The target was a bacterial HEPN domain-containing protein.

Target sequence: MKTAEEDLRAAEILAQAGAFAQACFYAQQSAEKAVKALWYAIDADPWGHSVQKLILDFPKKQTLPDLDRWIEQAALLDKFYIPTRYPNGLPDLTPGQVYTRKDAQQGLETAQAIVAASREWLVQNVE

Starting binder sequence: SQMEELRRRVFERVVELVDEEPVFRPYSRAELREAIRRQTDEFMANFEPFPLNEEDFNIALNVIAEQVLNQVRAELAERARQ

The predicted pose of the binder on its target:
């Protein structure tokens, strides 16, 4: 959870600074790491970068309150996942992608919801 | 100002990162520092200032430095194709 919350804060800072593409990337990364933390908490091994797939494959997904909302939110964030990366893990933000302030705000809002719900699940189920 | 301090720290961090990455070895120190300066200044020119506490300043420093490093890498790769 700590690295998910750090990525979320990075997304907030980048969006406020006008770096919308980078904000969207970190919003997706924060949610991916938050859902992976659920897997680690039950000693399972998560796979991949799709937030939606990570939720759908989560062994205890039936314990997630409002699962349909989790899935809908994850699908929105997956549009910000960029599979091509430089060696340091940062995306190749090519000229074919245009990100707006509205995109960044939507990504932030959605990532905040998933991160908060993940933290709440951990408190209630792992202590 | 805090933004001038952030710009300075970003520049210094990227210089350190470049020194550790083998892909930059063919370039002179002067070429690398010029590219780092250009990309840092370009990113910071688009950065809308707002107050950052110490924790947020460190987060910003880390993510901006990594983004600038990525832009330097892209700039130099483009030059190599030409």

All structures and effects on binding were computed, and none was measured experimentally.

## Design 1

The change p.Phe47Gly removed a binder loop side chain that lay against target Ala17. It was predicted to greatly diminish binding relative to the starting binder, which remained the running best. No reliable pose emerged; lost aromatic packing and a more flexible loop were both plausible causes.

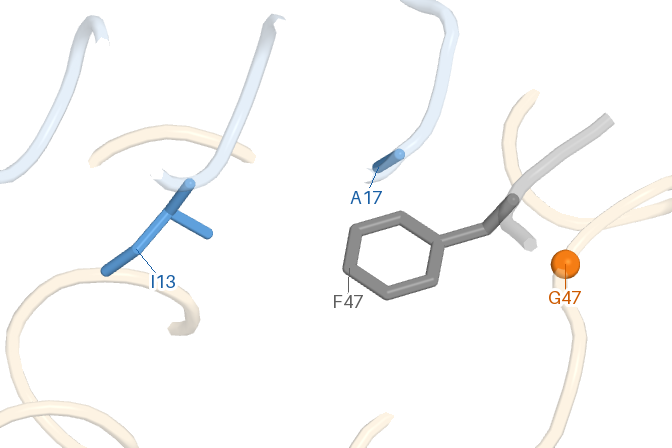
The p.Phe47Gly variant overlaid on the earlier pose, with the old side chain in gray, the new residue in orange and target Ile13 and Ala17 in blue. Only one of the repeated predictions is pictured each time, with dashes for its possible hydrogen bonds; a bond that most other predictions lack is treated as absent in the text.

## Design 2

In binder helix 3, p.Asp56Glu lengthened a residue that contacted target Arg9 and Ile13 and formed a salt bridge with the arginine. The change was predicted to destabilize the complex and was dropped. Placement of the binder was uncertain, but with charge conserved, side-chain length probably mattered.

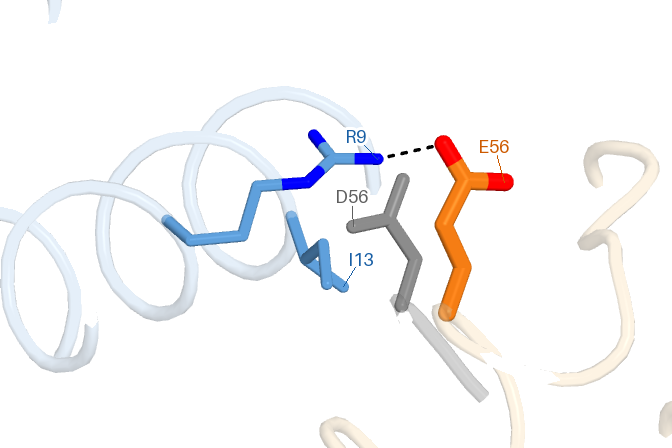
The p.Asp56Glu change beside target Arg9 and Ile13.

## Design 3

With p.Phe50Lys, a charged side chain replaced a binder loop ring that rested on target Ile13, Gln16 and Ala17. Binding was predicted to diminish, so the starting binder was kept. No dependable pose was obtained, although lysine presumably suited this largely nonpolar patch poorly.

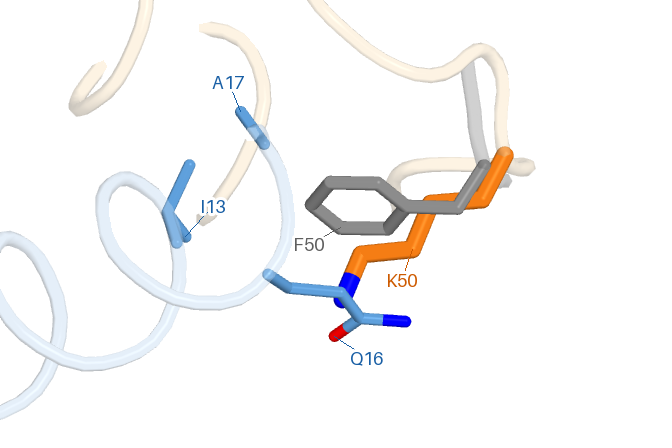
The p.Phe50Lys variant overlaid on the earlier pose, with target Ile13, Gln16 and Ala17.

## Design 4

The change p.Asn58Arg altered a position in binder helix 3 that had no persistent target contact. It was predicted to boost binding, and this design became the running best. Arg58 formed a salt bridge with target Glu6, suggesting that its length and positive charge brought that carboxylate into the interface.

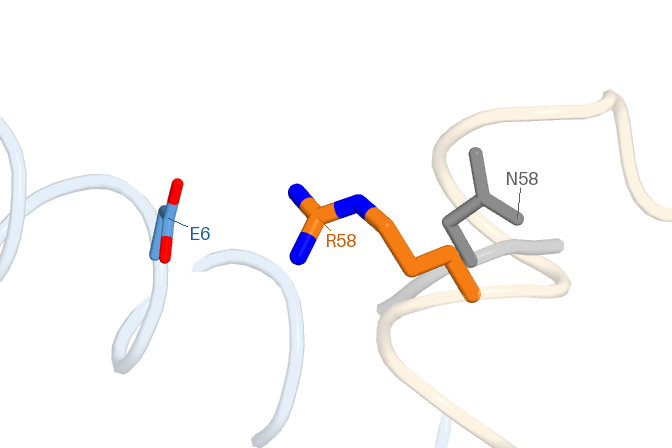
The p.Asn58Arg change beside target Glu6.

## Design 5

In the binder loop, p.Phe50Arg replaced the ring covering target Ile13, Gln16 and Ala17. This was predicted to strongly destabilize the complex and was not retained. Arg50 lay near target Arg9, where repulsion was likely, and binder Glu48 lost its backbone hydrogen bond and packing with target Ala17.

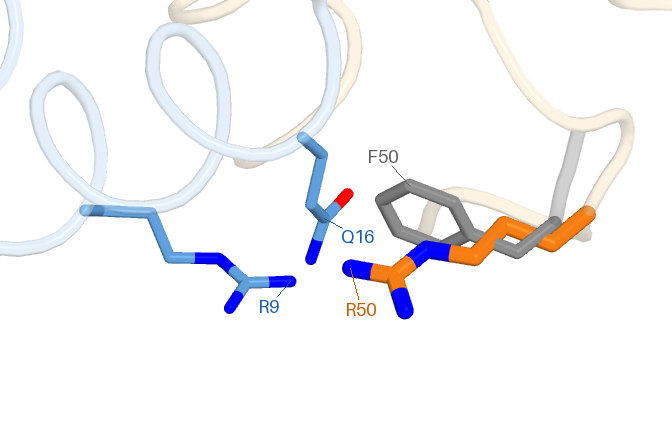
The p.Phe50Arg change near target Arg9 and Gln16, with the previous binder overlaid on the new pose.

## Design 6

The change p.Asp56Glu was repeated in the binder carrying Arg58, where Asp56 still paired with target Arg9 and touched Ile13. Predicted binding diminished sharply, and aspartate stayed. The pose was again unresolved; the extra methylene may have misplaced the carboxylate.

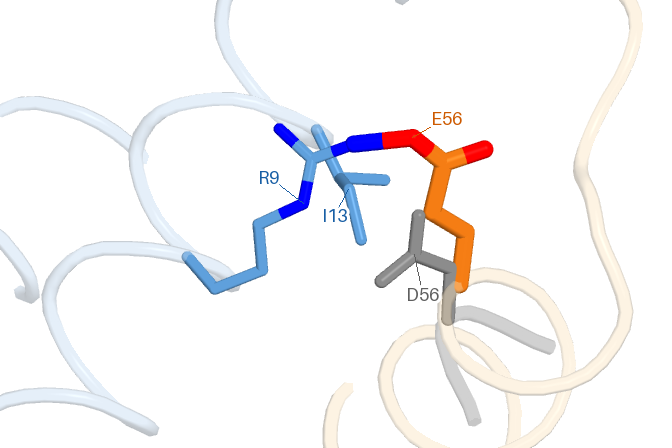
The p.Asp56Glu change with target Arg9 and Ile13.

## Design 7

In binder helix 3, p.Val63Ala trimmed a side chain that contacted target Leu14 and Tyr26. It was predicted to stabilize the complex and joined Arg58 in the running best. Ala63 still touched Tyr26 and hydrogen-bonded to it through the backbone. Binder Gln67 also reached Tyr26, although packing of position 63 against Leu14, and of binder Asp56 against target Arg9, was lost. The smaller residue probably let the helix settle closer to the tyrosine.

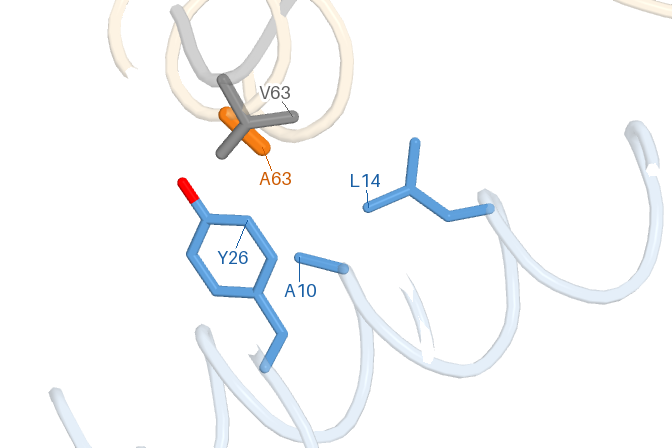
The p.Val63Ala change among target Ala10, Leu14 and Tyr26.

## Design 8

The change p.Glu48Phe affected a binder loop residue that lay against target Ala17 and shared a backbone-to-backbone hydrogen bond with it. It was predicted to greatly diminish binding and was discarded. Phe48 held no lasting target contact, perhaps because its bulk disturbed the loop conformation needed for that bond.

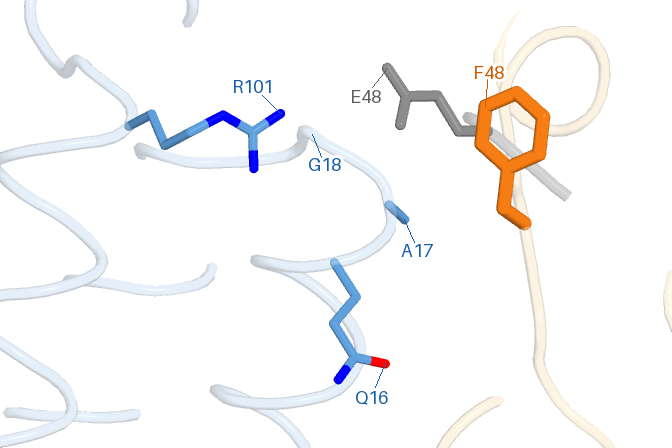
The p.Glu48Phe change with target Gln16, Ala17, Gly18 and Arg101.

## Design 9

With p.Ile59Lys, a charge entered binder helix 3 where isoleucine had nestled against target Arg9, Ala10 and Ile13. Severe destabilization was predicted, and isoleucine was retained. The binder could not be placed reliably; loss of hydrophobic packing and repulsion from Arg9 were likely contributors.

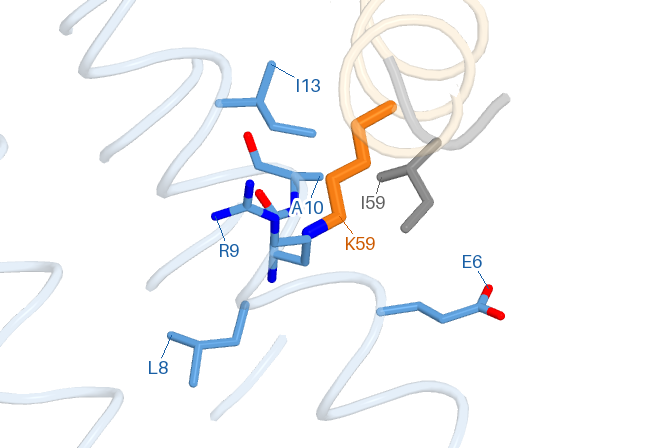
The p.Ile59Lys variant overlaid on the earlier pose, with target residues including Arg9, Ala10 and Ile13.

## Design 10

The change p.Phe50Asn put a small polar residue at the binder loop position facing target Ile13, Gln16 and Ala17. It was predicted to diminish binding markedly and was rejected. Asn50 made no consistent contact and the pose shifted: binder Arg13 engaged target Asn88 and Leu90, while binder Phe43 and Glu48 left target Gln22 and Ala17, respectively. Together with lysine and arginine, this suggested that the loop needed a hydrophobic anchor here.

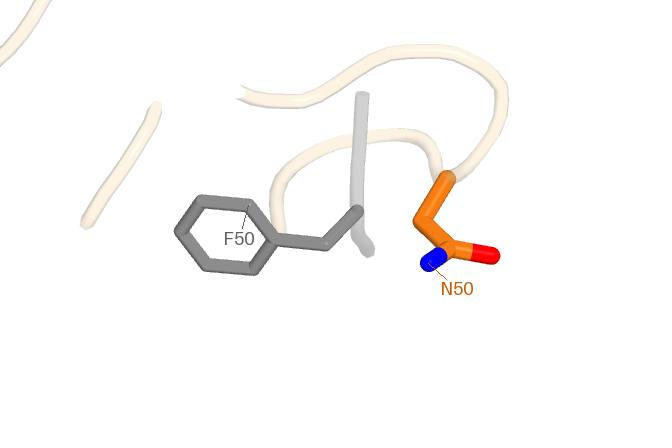
The p.Phe50Asn change, with the previous binder overlaid on the new pose and no target residue near enough to draw.

## Design 11

In the binder loop, p.Glu48Leu replaced the glutamate that touched target Ala17 and bonded to its backbone. Binding was predicted to diminish, leaving the running best unchanged. Leu48 preserved both interactions, so the contacts did not explain the result. As with phenylalanine, a nonpolar side chain may have suited this position poorly.

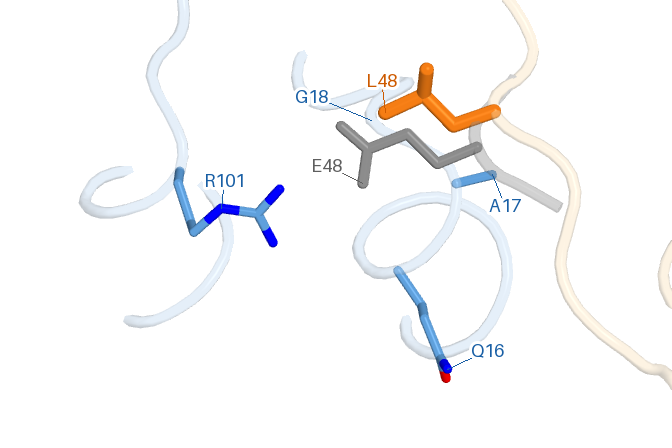
The p.Glu48Leu change with target Gln16, Ala17, Gly18 and Arg101.

## Design 12

The change p.Asn70Gln extended an amide in binder helix 3 that only grazed target Tyr86, Pro91 and Asp92. It was predicted to strongly destabilize the complex and was dropped. Gln70 met target Leu93 in a shifted pose, possibly because the original arrangement could not accommodate its length.

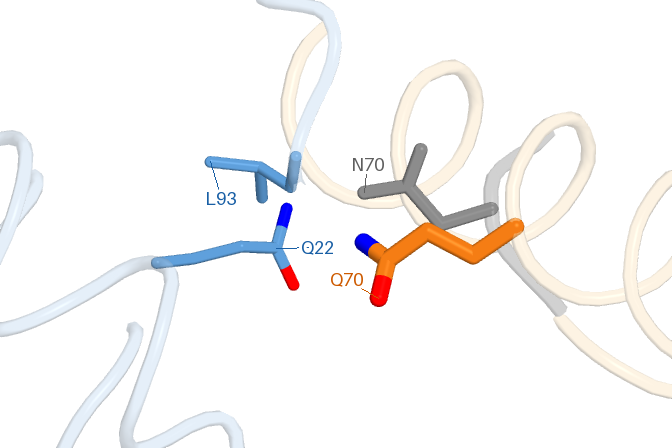
The p.Asn70Gln change near target Gln22 and Leu93, with the previous binder overlaid on the new pose.

## Design 13

Further along binder helix 3, p.Ala77Ser added a hydroxyl to a residue touching target Tyr86. Predicted binding was essentially unchanged, and alanine was kept. Ser77 had no persistent target contact, suggesting that the original packing contributed little.

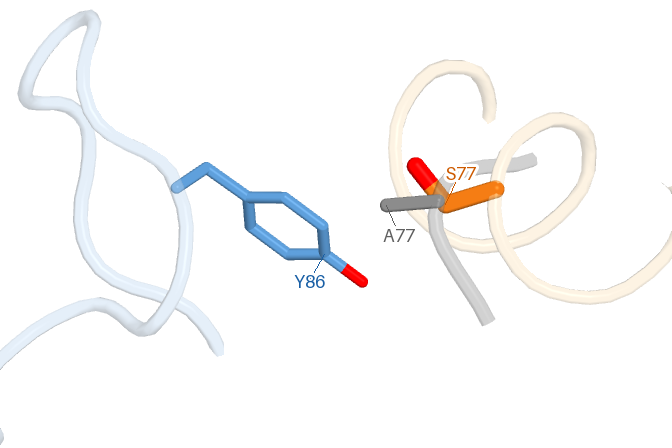
The p.Ala77Ser change beside target Tyr86.

## Design 14

The change p.Arg73His replaced a residue in binder helix 3 that lay against target Tyr86 and made a backbone hydrogen bond to it. Destabilization was predicted, so arginine stayed. His73 kept the packing without the bond. Binder Val23 and Glu66 gained contacts with target Tyr86 and Leu90, respectively, but binder Ala63 lost its hydrogen bond to target Tyr26. The lost bonds may have outweighed the added packing.

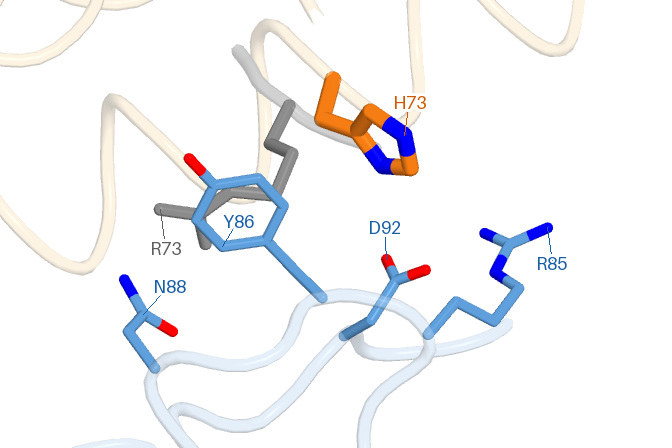
The p.Arg73His change with target Arg85, Tyr86, Asn88 and Asp92.

## Design 15

With p.Ala60Lys, a long charged side chain replaced a methyl group in binder helix 3 that brushed target Ile13. This was predicted to greatly diminish binding and was not carried forward. The binder adopted another pose, with no sustained target contact from Lys60, probably because lysine fitted poorly beside Ile13.

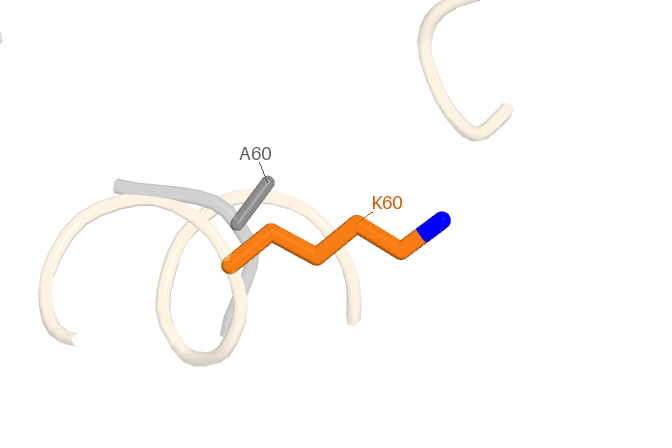
The p.Ala60Lys change, with the previous binder overlaid on the new pose and no target residue within drawing range.

## Design 16

In binder helix 3, p.Gln67Ile exchanged an amide contacting target Gln22 and Tyr26 for a branched hydrocarbon. The change was predicted to boost binding and joined Arg58 and Ala63 in the running best. Ile67 kept those contacts and added target Leu14, while binder Phe43 reached target Ala19, and binder Leu52 and Ala60 met target Ile13. A better hydrophobic match to Leu14 and Tyr26 seemed to seat the binder more snugly.

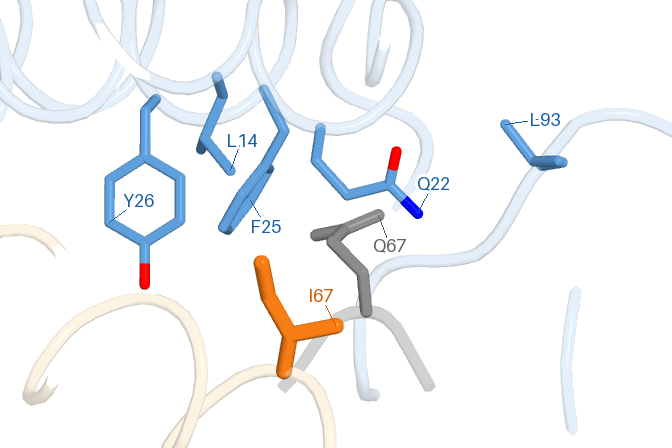
The p.Gln67Ile change among target Leu14, Gln22, Phe25, Tyr26 and Leu93.

## Design 17

The change p.Ala63Val restored the starting residue where the binder's alanine touched target Tyr26. It was predicted to destabilize the complex, and alanine was retained. Val63 contacted target Leu14 and Tyr26, and binder Arg73 reached target Pro87, but binder Ala60 and Ile67 lost contact with target Ile13 and Tyr26, respectively. Consistent with design 7, valine appeared to prop its neighbors away from the target.

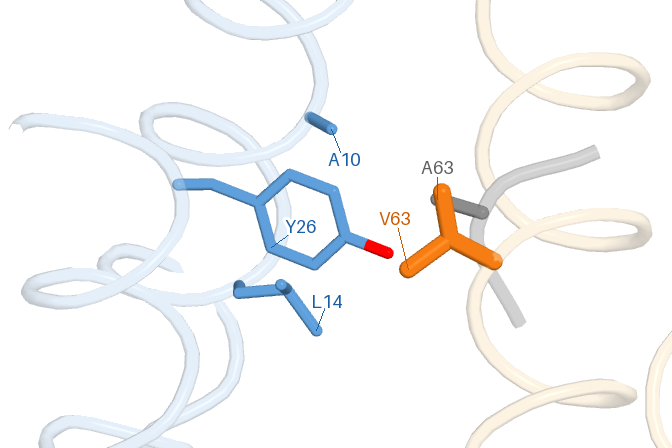
The p.Ala63Val change among target Ala10, Leu14 and Tyr26.

## Design 18

In binder helix 3, p.Arg73Leu replaced an arginine that by now only skimmed target Asn88 and Leu90. Binding was predicted to diminish steeply, and the change was discarded. The pose was different, and Leu73 lacked a stable target contact. The faint original contacts did not account for so large an effect.

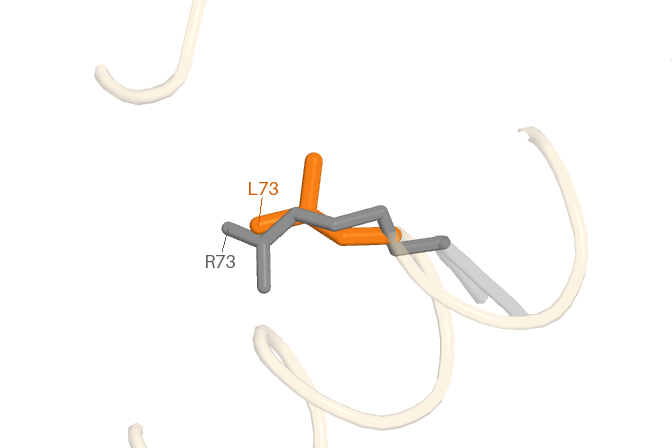
The p.Arg73Leu change, with the previous binder overlaid on the new pose and no target residue close enough to show.

## Design 19

The change p.Arg73Tyr replaced the same binder arginine, in marginal contact with target Asn88 and Leu90. Predicted stability stayed about the same, and the running best stood. Tyr73 only grazed target Pro87. Compared with histidine and leukine-sized residues, long side chains with polar tips may have been better tolerated here, whether charged or not.

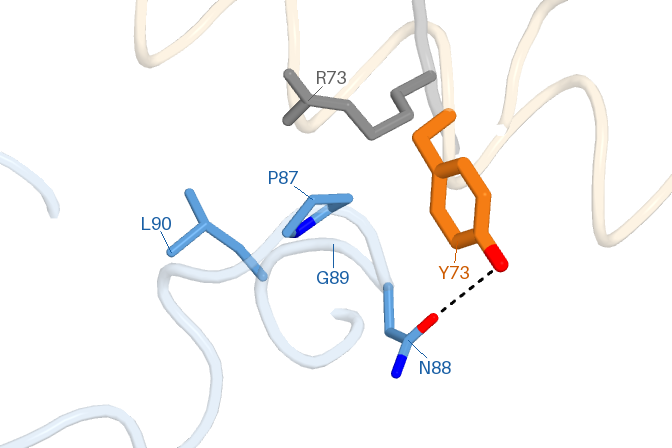
The p.Arg73Tyr change with target Pro87, Asn88, Gly89 and Leu90.

## Overall result and target preferences

Design 16, carrying p.Asn58Arg, p.Val63Ala and p.Gln67Ile, was the best overall. Together, these changes were predicted to greatly boost binding over the starting binder, with a confidently modelled interface.

Final binder sequence: SQMEELRRRVFERVVELVDEEPVFRPYSRAELREAIRRQTDEFMANFEPFPLNEEDFRIALNAIAEIVLNQVRAELAERARQ

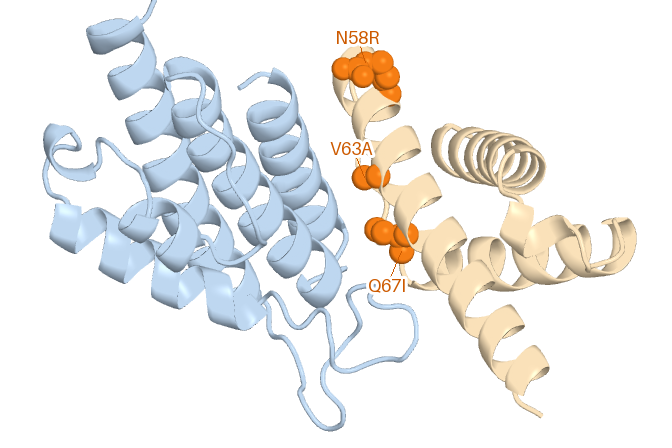
The final complex, with the target in pale blue, the binder in pale orange and side chains differing from the start as orange spheres.

The predictions favored hydrophobic coverage of the target's helical surface at Ala10, Ile13, Leu14, Ala17 and Tyr26. In the binder, this meant aromatic Phe47 and Phe50 in the loop, branched Ile59 and Ile67 in helix 3, and small alanines at positions 60 and 63. Around that patch, they favored the binder's short acidic Asp56 opposite target Arg9, its long basic Arg58 opposite target Glu6, and its polar Glu48, backbone-bonded to target Ala17.

The binder changes to avoid, according to the predictions, were glycine at position 47, nonpolar residues at 48, polar or positive residues at 50, lysine at 59 or 60, extra bulk at 56, 63 or 70, and histidine or leucine at 73.